A leucine at the very end of the target chain offers a binder two things at once: a hydrophobic side chain to cover, and backbone to pair with at the tip of a β-strand. The target is a leucine-rich repeat domain-containing protein, possibly a single domain of it, and the starting design is a minibinder of 93 residues.

Target sequence: MVNAQKYIENNFSKDDRKTNASNKDLVGSLGLSEYSDLEELIIESNQITNLIFSEKNKNITKIEAYDNQLTDLNFLINLPNPEKLKWLGVYQNQITSNDLEVLSPFVNCEMLSIGKNNINGHSSSLRYWTSLKRLDL

Starting binder: MLDKDFAKRYRRNGKLTIELSSNPNFEPSKDDDGDPFTIIVTKTPKNAGEYTAEDIEEALALFVPDDYEVKASVVEETDDYVKYSIRIVKKEQ

Folding the sequences together gives this model.
Amino acid sequence: MVNAQKYIENNFSKDDRKTNASNKDLVGSLGLSEYSDLEELIIESNQITNLIFSEKNKNITKIEAYDNQLTDLNFLINLPNPEKLKWLGVYQNQITSNDLEVLSPFVNCEMLSIGKNNINGHSSSLRYWTSLKRLDL
Amino acid sequence: MLDKDFAKRYRRNGKLTIELSSNPNFEPSKDDDGDPFTIIVTKTPKNAGEYTAEDIEEALALFVPDDYEVKASVVEETDDYVKYSIRIVKKEQ
Repeated sequence: MVNAQKYIENNFSKDDRKTNASNKDLVGSLGLSEYSDLEELIIESNQITNLIFSEKNKNITKIEAYDNQLTDLNFLINLPNPEKLKWLGVYQNQITSNDLEVLSPFVNCEMLSIGKNNINGHSSSLRYWTSLKRLDL
Repeated sequence: MLDKDFAKRYRRNGKLTIELSSNPNFEPSKDDDGDPFTIIVTKTPKNAGEYTAEDIEEALALFVPDDYEVKASVVEETDDYVKYSIRIVKKEQ
């Protein structure tokens, strides 16, 4: 098992626009607040339990976190420019949610992959997702 | 609402990949039904065409207001995909 925070800090620059740390046996919480230029976070097939963004994360366009241990979507709340997000992949996590209202600001999202979780609700606010092209359930 | 039987169906049939038309509308106006739109459901070795129109209606209901329901009609089926016409309609009382 590899500490997710230490791995990212040791292998990527704070200036990087893309981080691909898939299949690295990463565990724990991953804080990305200082990666202000980051556009694409790719962390498939790890054991990450939590993502932490901040208002500094102004450029996020893609989050691909297939096959991790995320428990909720609350990490999305802090993204300052949700209109830039085109791709959200959280398939095969442990997300429990009774509604999807947290997703409503991401009106330009083109791909949403949320299957294989414990999601039991919906959101009427998704009516503005007119750019959605692919849905994985 | 989605429950344990829905989760079992996904586990049994594999990932459901839905390709949507360029302008899907999941929330029609309260005074009218939504305009129809088209989806394509890809056939993969794991799902092998096991999803039905009813499965698609149930899956898409996740994105539809409570007083509406999803109606799915097969428009075209090939070895590689099923194309559905989707209408979002008001529930009857």

Structures and outcomes alike are computed rather than measured, with a model scoring each interface.

The binder's first strand lies along the target's last, with backbone hydrogen bonds from binder Leu16, Ile18 and Leu20 to target Leu137, Leu135 and Lys133, respectively. From the binder's second helix, Leu62 rests on target Leu100 and His122, and Phe63 on target Leu126 and Leu135. Salt bridges join binder Lys15 to target Asp136 and binder Glu27 to target Arg127.

All substitutions are in the binder. Each mutant is made from, and compared with, the best design so far, called the reference.

## Positions 5 and 23

The first mutant changes aspartate 5 to asparagine and asparagine 23 to lysine, and it is superior by the score. Both positions lie in loops. Residue 5 has no lasting contact with the target in either form, and residue 23 only grazes target Thr130 before and after. The binder becomes more positive, but the contacts do not explain the gain. Both substitutions are carried forward.

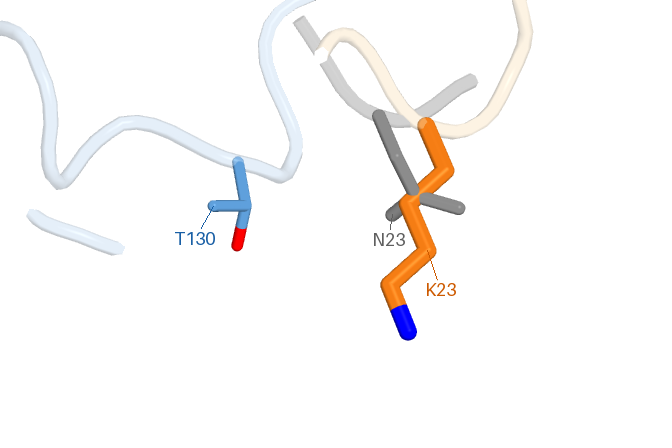
Asparagine 23 to lysine beside target Thr130, with the old side chain in gray, the new one in orange and the target in blue. Here and below, any dashes link polar atoms that lie close in one sampled model; the text counts only contacts that most of the models share.

## Positions 26 and 63

Changing phenylalanine 26 to histidine and phenylalanine 63 to histidine gives a mutant far inferior by the score. In the reference, loop residue Phe26 brushes target Arg127, while Phe63 lies against target Leu126 and Leu135. The mutant cannot be placed reliably on the target. A polar imidazole probably suits those leucines poorly, although either substitution could be responsible.

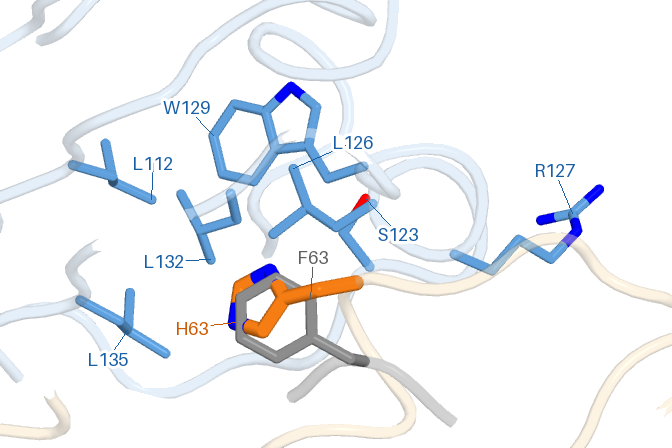
Phenylalanine 63 to histidine, with target Leu112, Leu126, Leu132 and Leu135.

## Positions 15 and 63

With lysine 15 to phenylalanine and phenylalanine 63 to lysine, the design is far inferior to the reference. No dependable model of the complex emerges, so the old contacts are the only guide. Phenylalanine cannot keep the salt bridge from loop residue 15 to target Asp136, and lysine at 63 brings a charge to a hydrophobic patch. Both changes are plausibly costly.

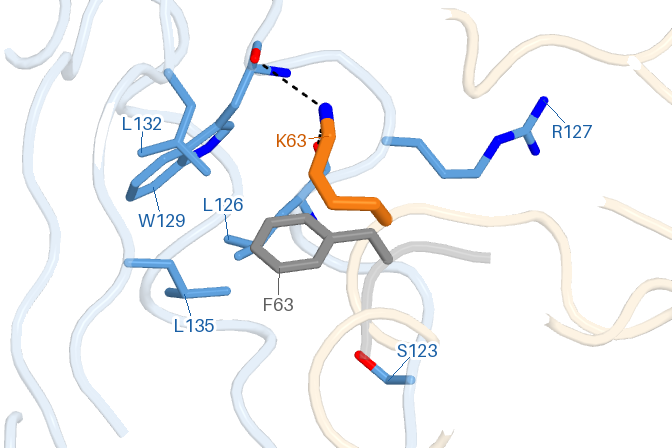
Phenylalanine 63 to lysine, with target Leu126, Trp129, Leu132 and Leu135.

## Positions 11 and 26

Arginine 11 to glutamine is paired with phenylalanine 26 to leucine. By the score, the result is far inferior. Residue 11, in the first helix, has no steady partner on the target either way. Leu26 settles on target Leu126, where Phe26 only brushed Arg127, but binder Leu20 loses target Arg134 and binder Pro24 loses target Thr130. The new contact may come at the expense of the neighbouring fit.

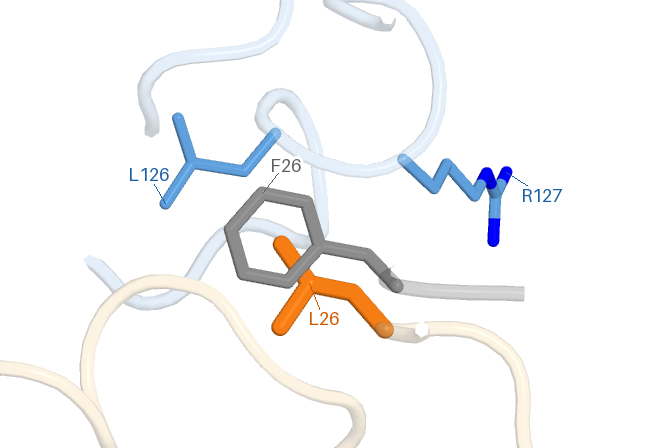
Phenylalanine 26 to leucine, with target Leu126 and Arg127.

## Positions 20 and 26

The mutant combining leucine 20 to tyrosine with phenylalanine 26 to isoleucine is inferior by a wide margin. Tyr20 keeps the strand's hydrogen bond to target Lys133 and the packing on Leu132 and Lys133, but gives up Arg134. Ile26 makes fuller contact with target Arg127 than Phe26 does. These modest differences hardly account for so large a drop.

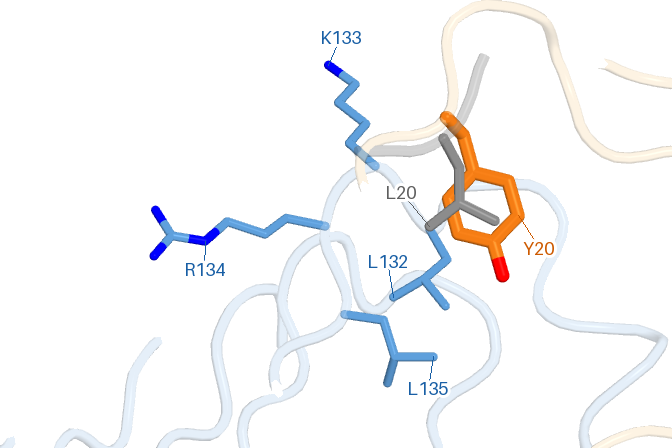
Leucine 20 to tyrosine, with target Leu132, Lys133, Arg134 and Leu135.

## Positions 27 and 63

Glutamate 27 to lysine, together with phenylalanine 63 to tryptophan, is far inferior by the score. In the reference, loop residue Glu27 lightly touches target Arg127 and Tyr128; Lys27 holds neither, perhaps repelled by the arginine. Trp63 trades target Leu126 and Leu135 for Leu100, Ile114 and Leu137, suggesting that the larger ring cannot sit where phenylalanine does. Binder Leu20 and Pro24 again lose target Arg134 and Thr130.

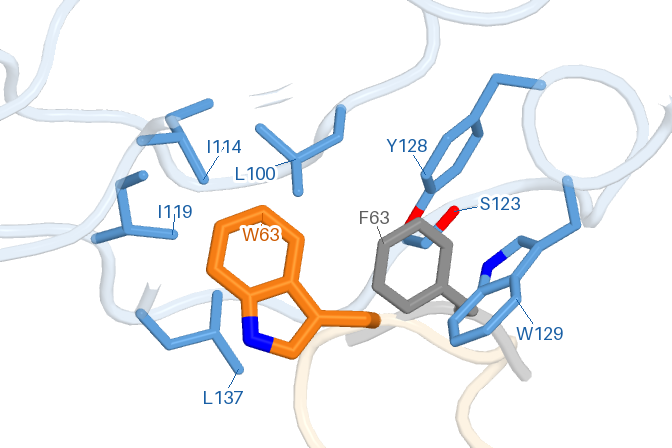
Phenylalanine 63 to tryptophan, with the old binder laid onto the new pose, near target Leu100, Ile114 and Leu137.

## Positions 11 and 63

Here the substitutions are arginine 11 to leucine and phenylalanine 63 to methionine, and the mutant is greatly inferior. Leu11 gains only a glancing contact with target Lys116. Met63 keeps target Leu126 but exchanges Leu135 for Leu132, and binder Leu20 loses target Arg134. A flexible hydrophobic chain may be a poor replacement for a flat ring, though the loss of Arg11 could also matter.

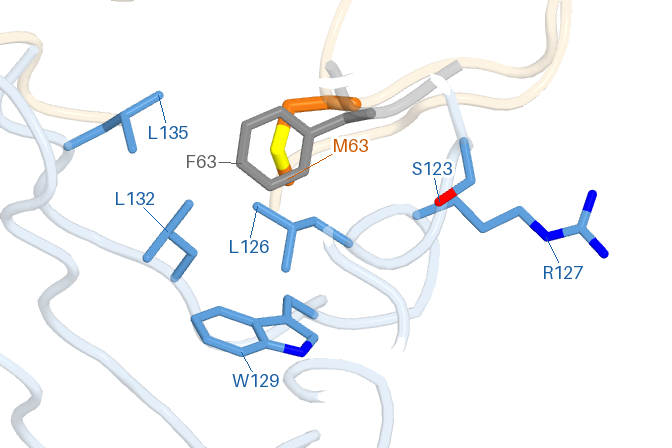
Phenylalanine 63 to methionine, with target Leu126, Leu132 and Leu135.

## Positions 26 and 62

Phenylalanine 26 to tyrosine and leucine 62 to alanine leave the design far inferior by the score. Its placement on the target becomes uncertain. Alanine is probably too short to cover target Leu100 as Leu62 does, but that effect cannot be separated from the hydroxyl added at position 26, near target Arg127.

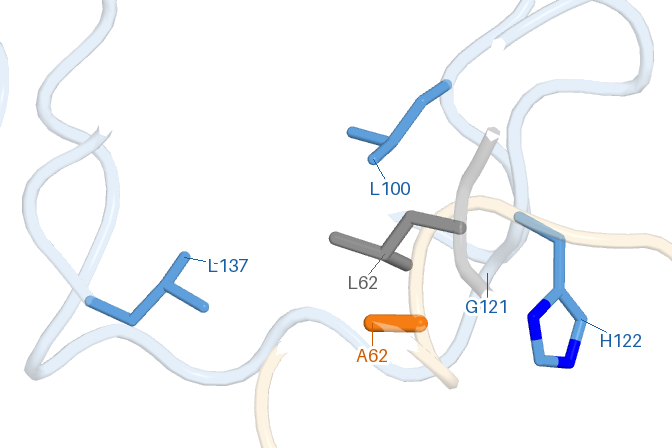
Leucine 62 to alanine, with target Leu100, Gly121, His122 and Leu137.

## Positions 11 and 60

A mutant carrying arginine 11 to tyrosine and leucine 60 to isoleucine is far inferior to the reference. It yields no trustworthy complex, and the old contacts say little about why: Arg11 has no steady one, and Leu60 merely grazes target Leu135. The cause may lie within the binder, since β-branched isoleucine is less suited than leucine to a helix.

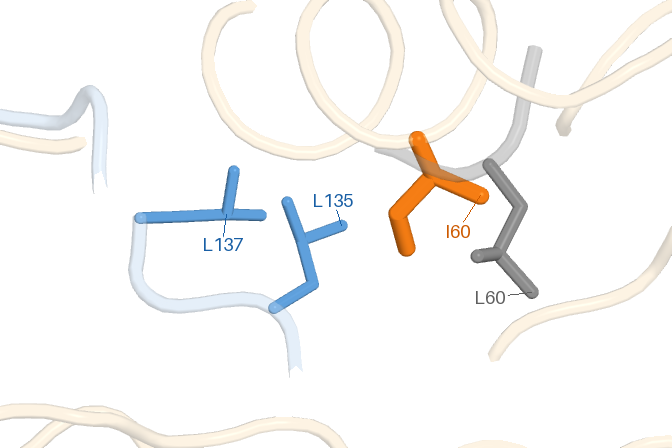
Leucine 60 to isoleucine, with target Leu135 and Leu137.

## Positions 11 and 59

Arginine 11 to asparagine with alanine 59 to proline is, by the score, much inferior. Residue 11 still has no steady contact. Pro59 presses on target Leu137, which Ala59 only skims, and the binder shifts: its Phe63 gains target Leu112, while its Tyr10 and Leu16 stop packing on Leu137. Proline lacks the amide hydrogen that helical bonding uses, so it may distort the second helix.

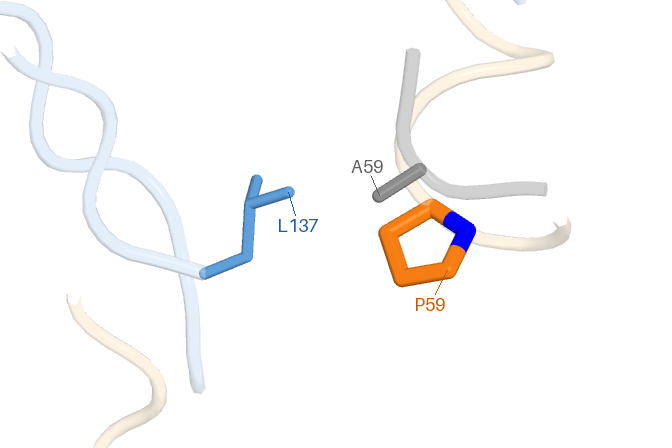
Alanine 59 to proline, with target Leu137.

## Positions 16 and 26

Changing leucine 16 to phenylalanine and phenylalanine 26 to isoleucine produces a far inferior design. In the reference, Leu16 holds target Leu137 through both a backbone hydrogen bond and packing; the mutant has no reliable bound arrangement. A ring might crowd this end of the strand pair, but Ile26 also appears in an earlier, far inferior mutant and is equally suspect.

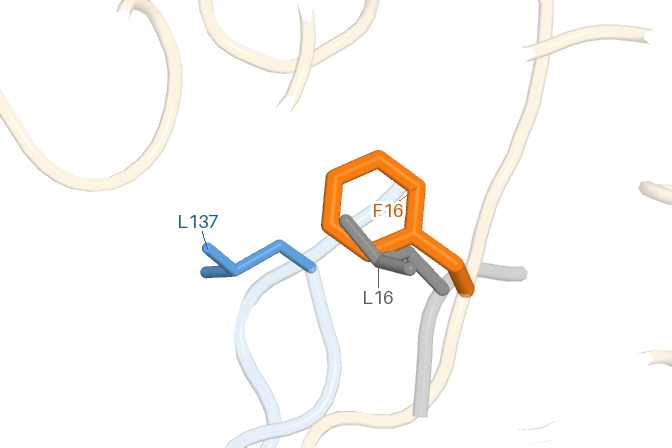
Leucine 16 to phenylalanine, with target Leu137.

## Positions 20 and 66

Leucine 20 to isoleucine, together with aspartate 66 to glutamate, is superior by the score. Ile20 keeps the hydrogen bond to target Lys133 and the packing on Leu132 and Lys133. It drops target Arg134, so losing that contact is unlikely by itself to explain the earlier declines. Loop residue Glu66 rests on target His122, as Asp66 does.

Elsewhere, binder Leu62 gains a backbone hydrogen bond to target Ser123 and binder Phe63 reaches target Leu112, while binder Tyr10 leaves Leu137. Isoleucine favors strands and may help the binder seat itself, but neither substitution is tested alone. This mutant becomes the reference.

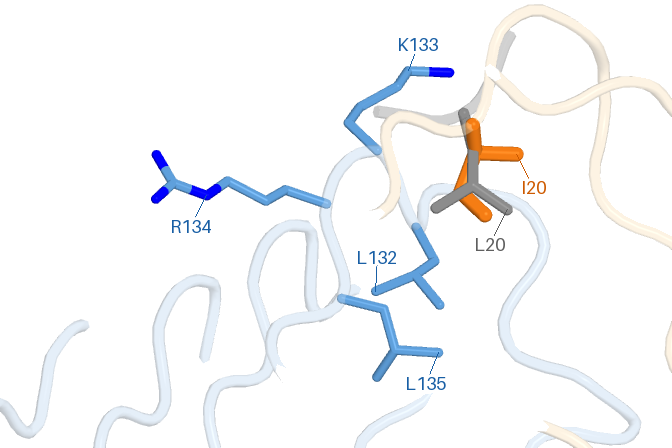
Leucine 20 to isoleucine, with target Leu132, Lys133, Arg134 and Leu135.

## Positions 24 and 63

With proline 24 to isoleucine and phenylalanine 63 to tyrosine, the mutant is far inferior to the new reference. It cannot be positioned with confidence. The reference's Phe63 is surrounded by target Leu100, Leu112, Ile114, Leu126, Leu135 and Leu137, whose side chains offer a hydroxyl no hydrogen bond. Burying one there is probably costly, and replacing Pro24 may also loosen the loop that meets target Thr130.

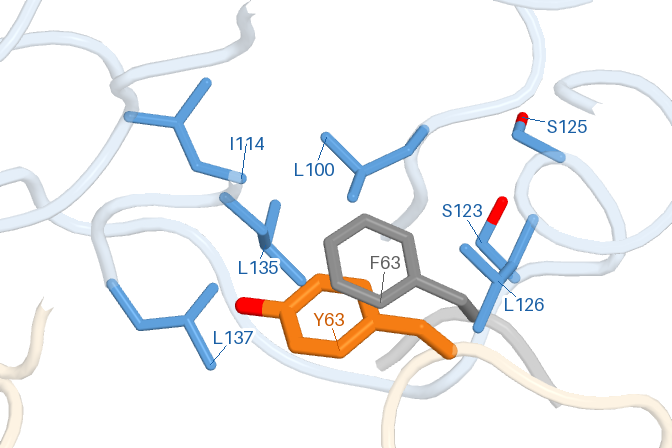
Phenylalanine 63 to tyrosine, with target Leu100, Ile114, Leu126, Leu135 and Leu137.

## Positions 22 and 67

Serine 22 to aspartate and aspartate 67 to glutamate give a design that is inferior by the score. Neither loop position holds the target before or after, yet the binder shifts. Its Phe26 moves from target Leu126 to Arg127, and its Leu62 loses target Ile119 and Asn120. The effect appears to be indirect.

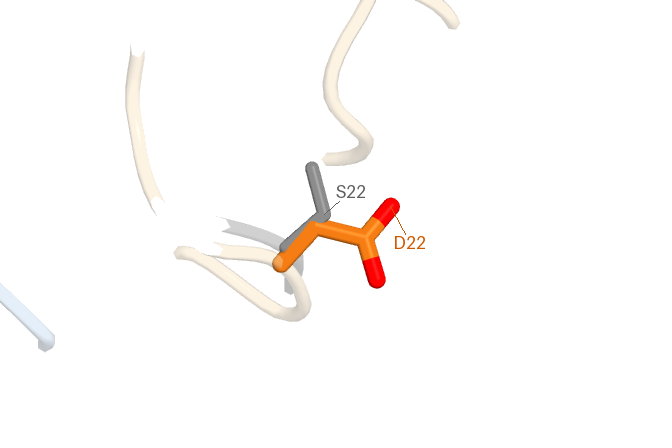
Serine 22 to aspartate, with no target residue close enough to be drawn.

## Positions 14 and 20

Glycine 14 to aspartate is combined with isoleucine 20 to phenylalanine, and by the score the mutant is about level with the reference. Asp14, in a loop, picks up faint contacts with target Tyr91 and Leu137. Phe20 keeps the contacts of Ile20 and adds target Arg134 and Leu135, while binder Ile18 stops packing on Leu135. Gains and losses may cancel, and the reference is retained.

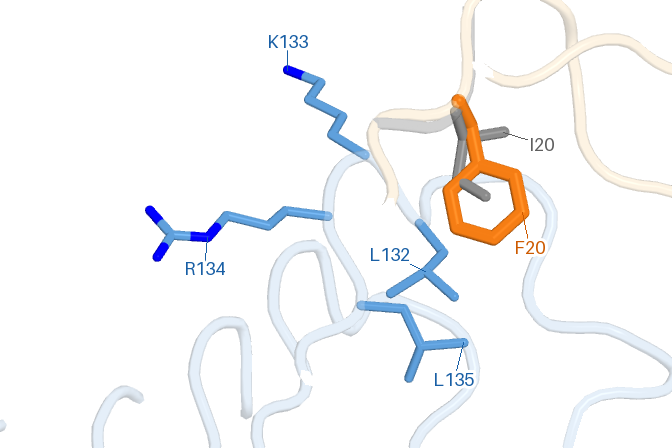
Isoleucine 20 to phenylalanine, with target Leu132, Lys133, Arg134 and Leu135.

## Positions 18 and 20

Isoleucine 18 to phenylalanine with isoleucine 20 to leucine is far inferior by the score. Both strand residues keep their backbone hydrogen bonds, Phe18 adds target Leu137, and Leu20 regains target Arg134. However, binder Leu62 loses its hydrogen bond to target Ser123. Removing two β-branched residues may unsettle the strand, or the new ring may displace the second helix.

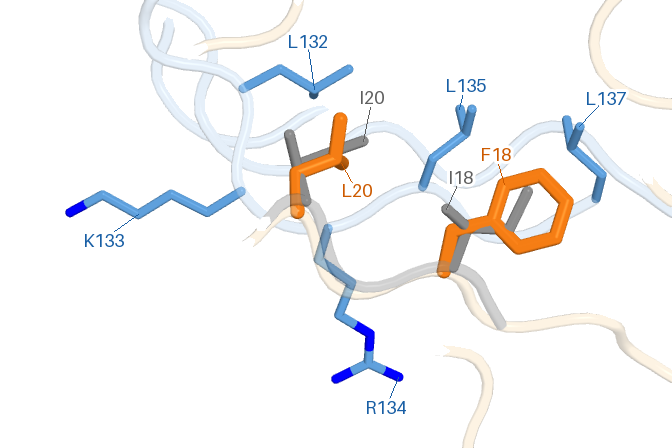
Isoleucine 18 to phenylalanine and isoleucine 20 to leucine, with target Leu132, Lys133, Arg134, Leu135 and Leu137.

## The design and its target

The best design carries aspartate 5 to asparagine, leucine 20 to isoleucine, asparagine 23 to lysine and aspartate 66 to glutamate. By the score, it is far superior to the starting binder.

Final binder: MLDKNFAKRYRRNGKLTIEISSKPNFEPSKDDDGDPFTIIVTKTPKNAGEYTAEDIEEALALFVPEDYEVKASVVEETDDYVKYSIRIVKKEQ

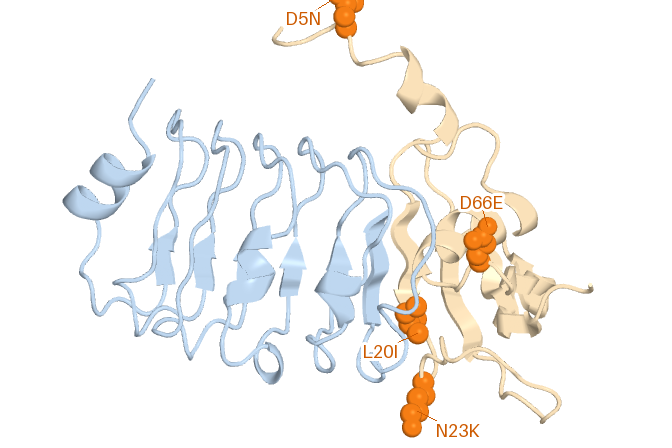
The whole final complex, with the target in pale blue, the binder in pale orange and the side chains that differ from the start as orange spheres.

The predictions favor a binder that pairs with the target's last strand and covers the hydrophobic patch beside it. Binder Leu16, Ile18 and Ile20 supply the pairing with aliphatic side chains, although position 20 also appears to accept phenylalanine. Binder Phe63 fills the patch with a nonpolar ring, Leu62 packs on target Ile119 and Asn120, and the backbones of Leu62 and Val64 bond to target Ser123. At the rim, binder Lys15 and Glu27 complement the charges of target Asp136 and Arg127, and binder Glu66 lies against target His122.

Because the substitutions come in pairs, the cautions are inferences. The predictions disfavor polar, charged, larger or more flexible replacements for binder Phe63, as well as rings at 16 or 18, alanine at 62 and proline in the second helix. They also favor keeping binder Phe26 and Arg11, since every mutant that alters either is far inferior, even though Phe26 touches little of the target and Arg11 makes no steady contact with it.